Target, a bacterial nucleotidyltransferase: MAARIPVDRARIAEFCRRHHIRRLALFGSVLRDDFRPDSDVDVLVEFEPGRTPGLAFFSMQDELSELLGRRVDLNTPGDLSRYFRDEVLREAENQYVAA
Starting antibody Fv, heavy chain then light chain, each numbered sequentially from its first residue: VH: QVQLVQSGAEVKKPGSSVKVSCKASGYTFTSSPIHWVRQAPGQGLEWIGYIFTSTGRTEYNQKFKDKATITADESTNTAYMELSSLRSEDTAVYYCARVYGDNMYWGQGTLVTVSS VL: DIQMTQSPSTLSASVGDRVTITCSASSSVNYVHWYQQKPGKAPKLLIYTTSNLQSGVPARFSGSGSGTEFTLTISSLQPDDFATYYCHQMKRSPYTFGQGTKVEVK

Folding the sequences together gives this model.
């Protein structure tokens, strides 16, 4: 599946390096035909070991919303419902993976 | 030692404006946003908005979009909030706050009193 | 906007009581943050990300919950704990607070 919004991969990579993110991926409606002009963009992030943020996670959500031009719903794997986590992890489209 | 130090209390007449300052120290000013929160006397906390100090970009609670203007000056490590067309209901304590890591840092608050 | 509703608005309690404050969000927020505020002072962060105690906060404070329903618990109320408590969501702008719960002397 391909993202329904433009993504600046260079800006995303800079964002991820600055915030110690090893993987950033899109999932949910942004990858499907039911994505609407007013839809939030579901984003999955995995942090480098030992680098998981606390409150700063929510500032990242707003910064990433600016980068993507849409309201972002930022999630870690642990934030996902146990009932849907494995499906999301399989179907998410990577925008950044650390080397 | 992270500190947010705000300007002193202000007494203003209706229809005037006020600019509250929030000087940051003890951290890299551009590393996180500065938030503004108000509390009217005897009332709860209301989020006004924030500024990304690295870019100057702001976001506002729609309730305050036409009331508040948030700016920042990197050269002095200071954020500002200007309140325009003051009315008596704008009387409140105004706080700046910063989220970084697992911590939240608050300024001491600035009382703005609007009275004839 | 996500509405944060605290219950109760006012709570009368005695030293030693177990105090529970609830916070309900109008849509899922995943996490809340809890603040204590005393008159004339800035709010003080007690608990971030639902259940993590801020440095220096006594262990009698705890938080739990998920999705739309969250609680702050004081296991044995102390004199220093008479204050107003706020929950706060930072998932979606505007970053709304609950209306507050005043814990006062019975």
């Amino acid at each position: 599946m391909a993202a329904r919004i433009p993504v600046d991969r260079a800006r995303i990579a800079e964002f991820c390096r600055r915030h110690h993110i090893r993987r950033l991926a899109l999932f949910g409606s942004v990858l499907r035909d039911d994505f609407r002009p007013d839809s939030d963009v579901d984003v999955l992030v995995e942090f480098e070991p030992g680098r998981t943020p606390g409150l700063a996670f929510f500032s990242m959500q707003d910064e990433l919303s600016e980068l993507l031009g849409r309201r972002v719903d930022l999630n870690t794997p642990g934030d996902l419902s146990r009932y849907f986590r494995d499906e999301v992890l399989r179907e998410a489209e990577n925008q950044y993976v650390a080397a | 030692q992270v500190q947010l130090v705000q300007s002193g209390a202000e007494v203003k007449k209706p229809g005037s404006s006020v600019k509250v300052s929030c000087k940051a120290s003890g951290y890299t000013f551009t590393s996180s946003p500065i938030h503004w929160v108000r509390q009217a006397p005897g009332q709860g906390l209301e989020w006004i908005g924030y500024i990304f100090t690295s870019t100057g970009r702001t976001e506002y609670n729609q309730k305050f979009k036409d009331k508040a203007t948030i700016t920042a000056d990197e050269s002095t490590n200071t954020a500002y909030m200007e309140l325009s067309s003051l009315r008596s209901e704008d009387t409140a304590v105004y706080y700046c706050a910063r989220v970084y890591g697992d911590n939240m840092y608050w300024g001491q608050g600035t009382l703005v009193t609007v009275s004839s | 906007d996500i509405q944060m509703t605290q219950s109760p608005s006012t709570l009368s309690a005695s030293v030693g009581d177990r105090v529970t404050i609830t916070c309900s969000a109008s849509s899922s927020v995943n996490y809340v943050h809890w603040y204590q505020q005393k008159p004339g002072k800035a709010p003080k962060l007690l608990i971030y990300t639902t259940s993590n105690l801020q440095s220096g906060v006594p262990a009698r404070f705890s938080g739990s919950g998920s999705g739309t329903e969250f609680t702050l618990t004081i296991s044995s109320l102390q004199p220093d704990d008479f204050a107003t408590y706020y929950c706060h969501q930072m998932k979606r702008s505007p970053y709304t607070f609950g209306q507050g719960t005043k814990v006062e002397v019975k």

All structures here are computed, and every outcome is a predicted change in binding, not a measured one.

## Design 1: heavy-chain R57F

Our calculations indicate that heavy-chain R57F, in CDR-H2, favors complex formation with the target. In the starting antibody, R57 lies against target E66, a helix residue, and forms a salt bridge with it. F57 gives up that charge pairing but rests on both S65 and E66 of the target. Nearby, heavy-chain F52 also reaches E66, and light-chain K91 gains a hydrogen bond to target N75, while the backbone hydrogen bond between heavy-chain G101 and target A56 is lost. The likely reason is that a broad aromatic ring covers more of the helix than the arginine does. R57F is carried forward into the parent sequence.

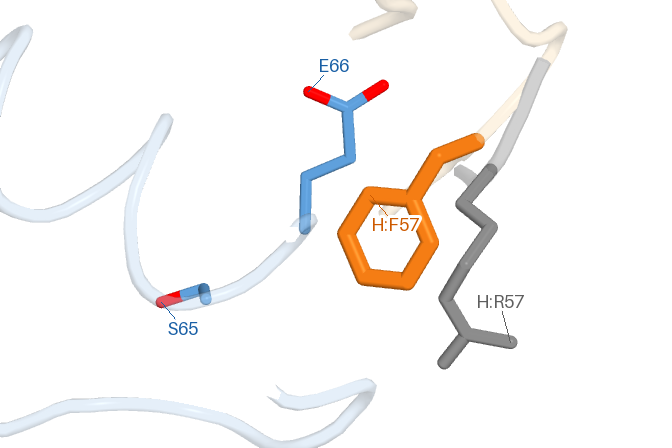
Close-up of heavy-chain R57F, with the old side chain in gray, the new one in orange and target residues S65 and E66 in blue. Dashes in these pictures mark polar contacts in a single prediction; the description keeps to bonds found in a majority of the models.

## Design 2: heavy-chain D102N

On this prediction, heavy-chain D102N, in CDR-H3, would make binding much weaker. In the parent sequence, the D102 side chain hydrogen-bonds to the backbone of target G54 and L55 and sits against G54. With N102, the calculation no longer settles on a reliable placement, so there are no new contacts to compare. Asparagine is close to aspartate in size but carries no charge. Loss of that charge may weaken the hydrogen bonding to the target's backbone, though this remains an inference. The parent sequence keeps D102.

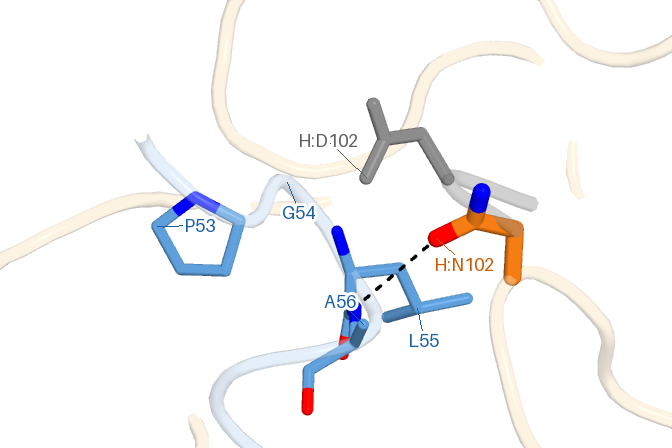
Close-up of heavy-chain D102N near target residues P53, G54, L55 and A56.

## Design 3: heavy-chain S31W

Grafting heavy-chain S31W onto the parent sequence leaves its predicted grip on the target unchanged. S31, in CDR-H1, makes a hydrogen bond to target E63 and touches the same residue. W31 loses the hydrogen bond but lies against both R18 and E63 of the target. The wider contact made by the large aromatic side chain probably offsets the lost polar interaction, with no net gain. The substitution is not kept, and S31 stays.

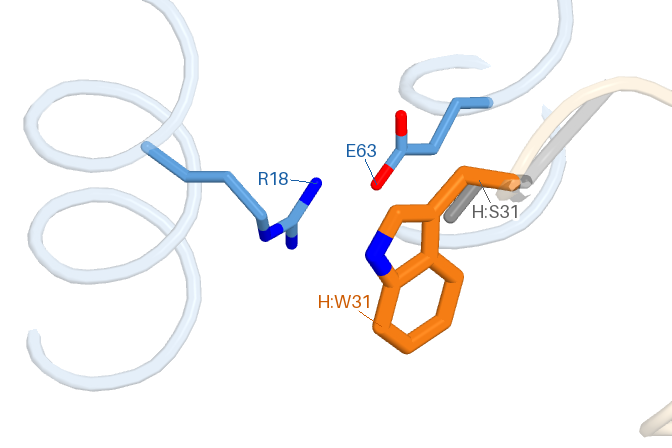
Close-up of heavy-chain S31W near target residues R18 and E63.

## Design 4: heavy-chain F57L

Computationally, the binder carrying heavy-chain F57L binds far less favorably than the parent sequence. This CDR-H2 position holds the phenylalanine introduced in design 1, which covers target S65 and E66. With leucine there, no dependable arrangement of the complex emerges, and its contacts cannot be read. Leucine is also nonpolar, so hydrophobic character alone does not seem to be enough. It is smaller and lacks the flat ring, which suggests that aromatic surface matters here. F57 remains in the parent sequence.

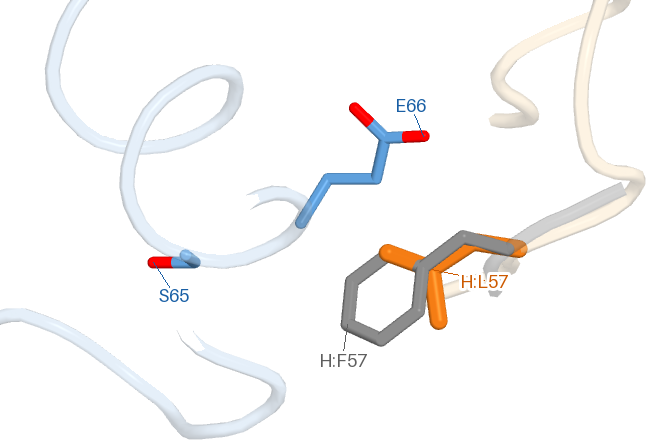
Close-up of heavy-chain F57L near target residues S65 and E66.

## Design 5: heavy-chain F52H

Carrying heavy-chain F52H, the binder forms a predicted interaction with the target that is much weaker than that of the parent sequence. F52, in CDR-H2, spreads across three acidic helix residues of the target: D62, E63 and E66. Once histidine replaces it, the predicted pose becomes too uncertain to interpret. Histidine has a smaller, more polar ring, and it probably covers this patch less well. Any attraction it might have for the acidic side chains does not make up the difference. F52 is retained.

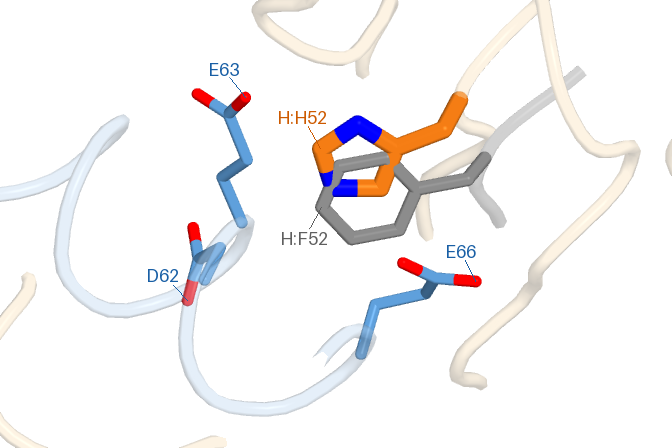
Close-up of heavy-chain F52H near target residues D62, E63 and E66.

## Design 6: light-chain M90Y

Our calculations indicate that light-chain M90Y, in CDR-L3, strongly disfavors complex formation with the target. The M90 side chain rests on target F58, while the residue's own backbone hydrogen-bonds to target Q61. With Y90, the model cannot place the two partners with confidence, so the fate of both contacts is unknown. Tyrosine is bulkier and more rigid than methionine, and it may not fit the space beside F58. The parent sequence continues with M90.

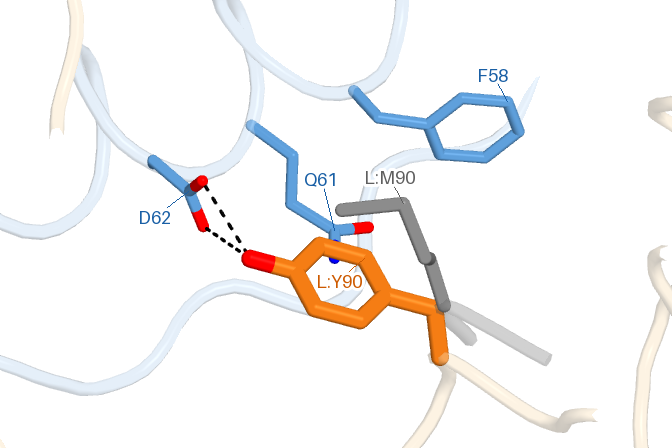
Close-up of light-chain M90Y near target residues F58, Q61 and D62.

## Design 7: heavy-chain V99I

On this prediction, heavy-chain V99I, in CDR-H3, would make binding stronger. V99 lies against target L55 and S59, whereas I99 is seen only against L55. Elsewhere, light-chain R92 comes close to target R71, which has the same charge and should be a mild disadvantage. The listed contacts therefore do not account for the gain. One plausible contribution is the slightly larger nonpolar side chain that isoleucine places beside L55. V99I joins R57F in the parent sequence.

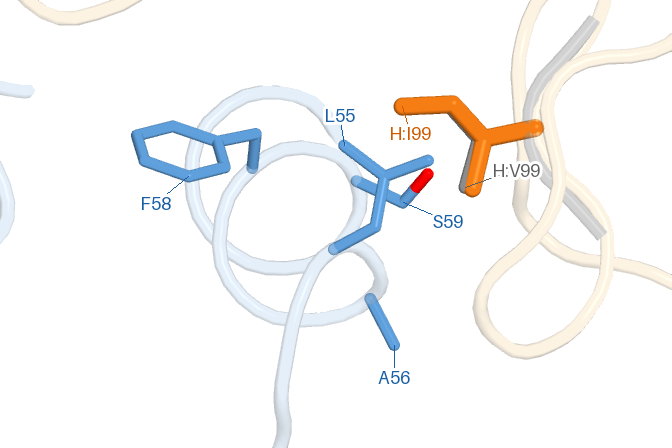
Close-up of heavy-chain V99I near target residues L55, A56, F58 and S59.

## Design 8: heavy-chain E59Q

Grafting heavy-chain E59Q onto the parent sequence leaves its predicted grip on the target unchanged. E59, in CDR-H2, lies against target R71, and Q59 does the same. Glutamine is nearly the same size as glutamate but has no charge. Since the contact survives, the negative charge appears to contribute little here, even with an arginine as its neighbor. The parent sequence keeps E59.

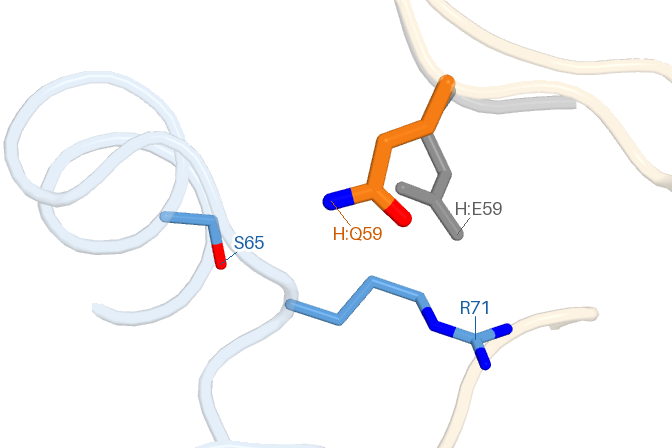
Close-up of heavy-chain E59Q near target residues S65 and R71.

## Design 9: heavy-chain F29S, T55S and D102N with light-chain S93T

Computationally, the binder carrying these four substitutions binds favorably compared with the parent sequence. Position 29, in CDR-H1, has no steady target contact before or after. At position 55, in CDR-H2, serine keeps threonine's hydrogen bond to target E66 but loses the accompanying packing. In CDR-H3, D102 hydrogen-bonds to the backbone of target G54, L55 and A56, whereas N102 retains only the bond to L55. In CDR-L3, the backbone hydrogen bond from S93 to target R71 gives way to packing of T93 on that residue, and light-chain R92 no longer crowds R71.

D102N is strongly unfavorable when tested alone in design 2, but that parent sequence still has V99. The result here shows that N102 is tolerated in this combination, not that it helps. No single substitution can be credited, and the contacts do not explain the gain. All four are carried forward.

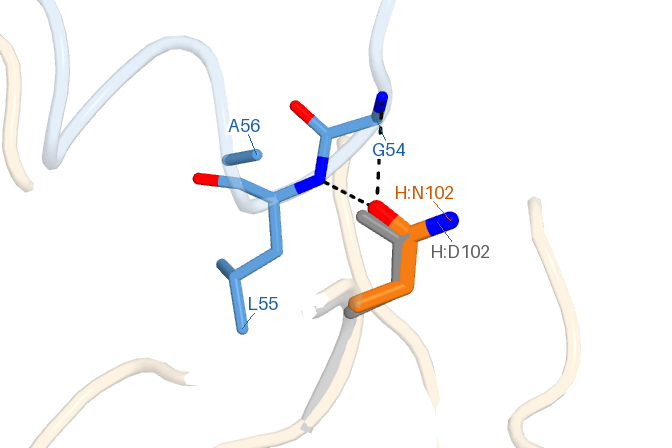
Close-up of heavy-chain D102N, one of the four substitutions, near target residues G54, L55 and A56.

## Design 10: heavy-chain S54K

Carrying heavy-chain S54K, the binder forms a predicted interaction with the target that matches that of the parent sequence. S54, in CDR-H2, makes only marginal contact with target E66, and K54 makes no lasting contact at all. A lysine near a glutamate might be expected to form a salt bridge, but none appears. The position probably lies too far out on the edge of the interface to matter much. S54 stays.

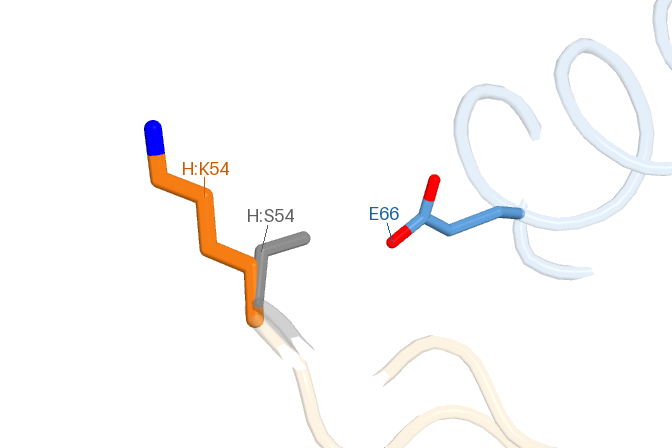
Close-up of heavy-chain S54K near target residue E66.

## Design 11: heavy-chain Y100E

Our calculations indicate that heavy-chain Y100E is neutral toward complex formation with the target. Although it sits in CDR-H3, between residues that do touch the target, position 100 makes no steady contact with either side chain. The neighboring G101 gains a backbone-to-backbone hydrogen bond with target A56, without a visible benefit to predicted binding. A side chain that does not meet the target can plausibly change from aromatic to acidic at little cost. The parent sequence retains Y100.

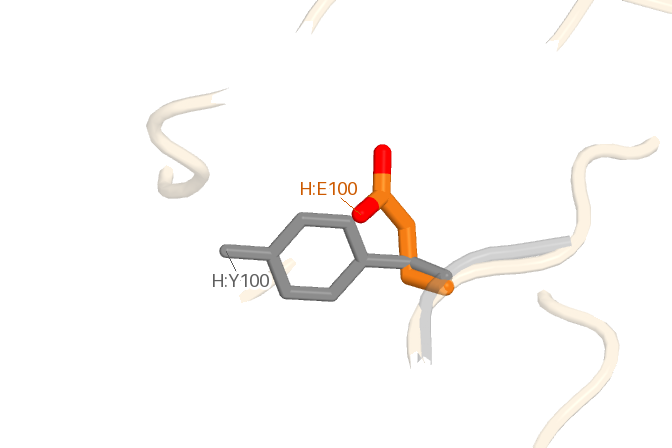
Close-up of heavy-chain Y100E, with no target residue close enough to be drawn.

## Design 12: light-chain N52S

On this prediction, light-chain N52S, in CDR-L2, would make binding no different. Neither N52 nor S52 has a steady contact with the target, and no other contact is reported to change. Both side chains are small and polar, so a neutral result is unsurprising away from the interface. N52 is left in place.

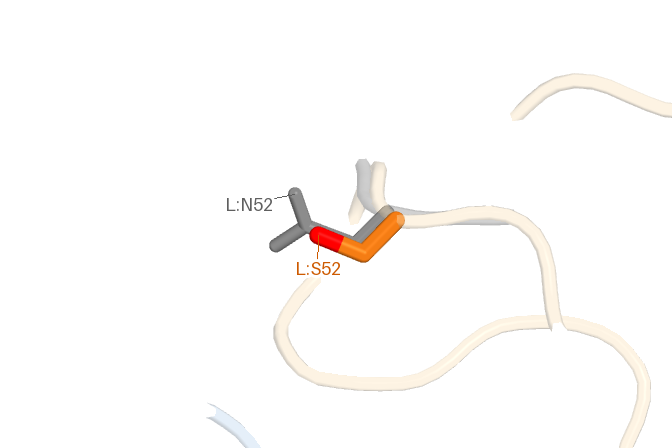
Close-up of light-chain N52S, with no target residue close enough to be drawn.

## Design 13: heavy-chain Y50N

Grafting heavy-chain Y50N onto the parent sequence loosens its predicted grip on the target. Y50, in CDR-H2, lies against target D62, while N50 only grazes it. In addition, heavy-chain E59 now sits close to D62, placing two negative charges near each other. The simplest reading is that asparagine is too small to replace the surface that tyrosine presents to the helix. Y50 is kept.

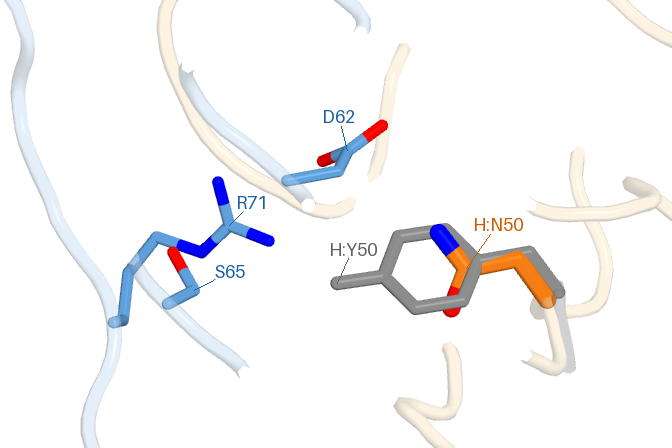
Close-up of heavy-chain Y50N near target residues D62, S65 and R71.

## Design 14: heavy-chain S29F, T53P, F57R and Y100D

Computationally, the binder carrying these four heavy-chain substitutions binds unfavorably compared with the parent sequence. Positions 29, 53 and 100 have no steady target contact before or after. At position 57, F57 covers target S65 and E66, while R57 touches only E66. N102 gains a hydrogen bond to the backbone of target A56, which does not rescue the design.

The reduced coverage by R57 agrees with design 1, where the opposite change is favorable. However, the four substitutions are tested together, so the loss cannot be assigned to F57R alone. None is carried forward.

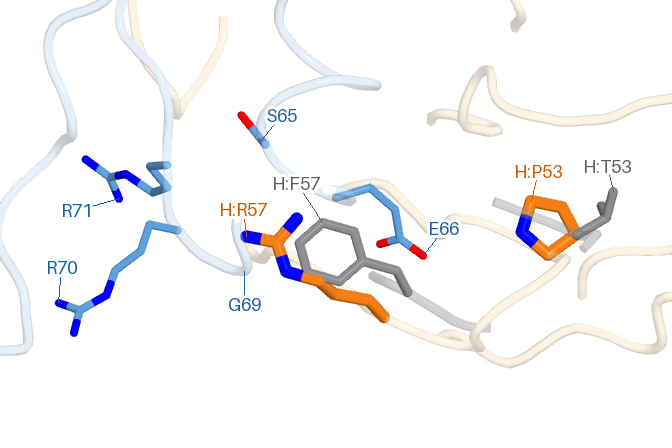
Close-up of heavy-chain F57R and T53P near target residues S65, E66, G69, R70 and R71.

## Design 15: heavy-chain Y50F

Carrying heavy-chain Y50F, the binder forms a predicted interaction with the target that matches that of the parent sequence. Y50 and F50 both lie against target D62. Phenylalanine keeps the aromatic ring and removes only the hydroxyl group, so that group seems dispensable. The parent sequence remains unchanged, with Y50.

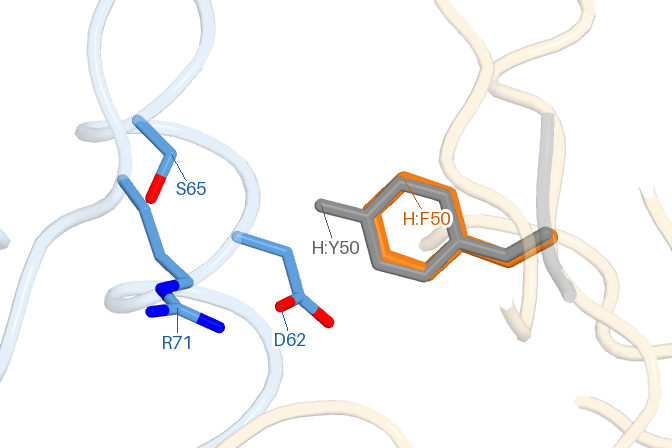
Close-up of heavy-chain Y50F near target residues D62, S65 and R71.

## Design 16: heavy-chain Y50A

Our calculations indicate that heavy-chain Y50A strongly disfavors complex formation with the target. A50 has no steady contact with the target, so the packing on D62 disappears. Other contacts shift too: heavy-chain F57 no longer reaches target S65, and light-chain K91 loses its hydrogen bond to N75. N102 gains contacts with target G54 and A56, but they do not compensate. Alanine is probably just too small to fill the space left by the ring. Y50 stays.

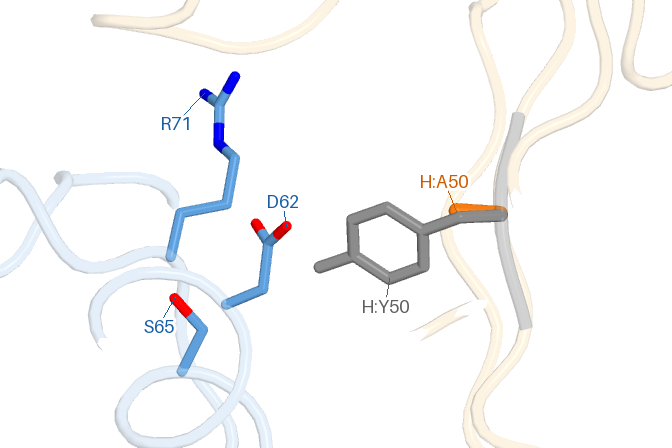
Close-up of heavy-chain Y50A near target residues D62, S65 and R71.

## The best design

The best prediction belongs to design 9, which combines heavy-chain R57F, V99I, F29S, T55S and D102N with light-chain S93T. It is predicted to bind far better than the starting antibody.

Final antibody Fv, heavy chain then light chain: VH: QVQLVQSGAEVKKPGSSVKVSCKASGYTSTSSPIHWVRQAPGQGLEWIGYIFTSSGFTEYNQKFKDKATITADESTNTAYMELSSLRSEDTAVYYCARIYGNNMYWGQGTLVTVSS VL: DIQMTQSPSTLSASVGDRVTITCSASSSVNYVHWYQQKPGKAPKLLIYTTSNLQSGVPARFSGSGSGTEFTLTISSLQPDDFATYYCHQMKRTPYTFGQGTKVEVK

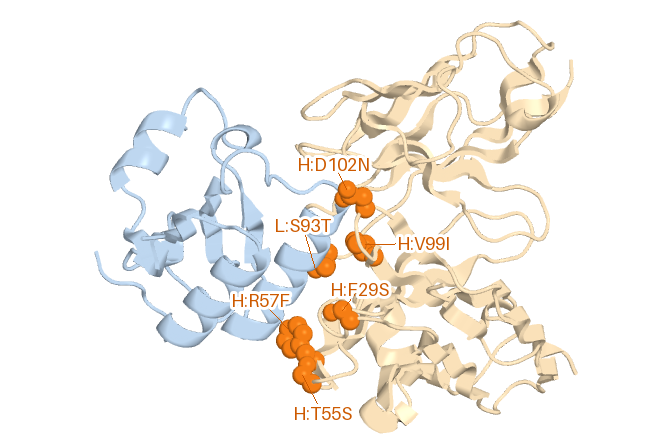
The whole final complex, with the target in pale blue, the binder in pale orange and the side chains that differ from the start as orange spheres.

## What this target favors in a binder

The predictions favor a heavy chain that lays aromatic side chains along the target helix containing D62, E63, S65 and E66. Position 50 accepts tyrosine or phenylalanine, but asparagine is worse and alanine far worse. At position 57, phenylalanine is preferred to arginine and leucine, although arginine's return is tested only within a group. At position 52, phenylalanine is strongly preferred to histidine. Small or more polar replacements at these three positions are best avoided.

Around target L55 and F58, the predictions favor nonpolar side chains of the right shape: isoleucine over valine at heavy-chain 99, and methionine over tyrosine at light-chain 90. Heavy-chain 102 needs a side chain that can hydrogen-bond to the target's backbone near L55. Aspartate does this, and asparagine is acceptable in the final combination but not alone in the earlier parent sequence, so it calls for caution.

Heavy-chain 31, 54, 59 and 100 and light-chain 52 tolerate the single changes tried, which makes them candidates for adjusting other properties. Several light-chain contacts remain untested, including K91 with target D73 and N75, and Y31 with F58 and D79. Keeping them is the cautious choice.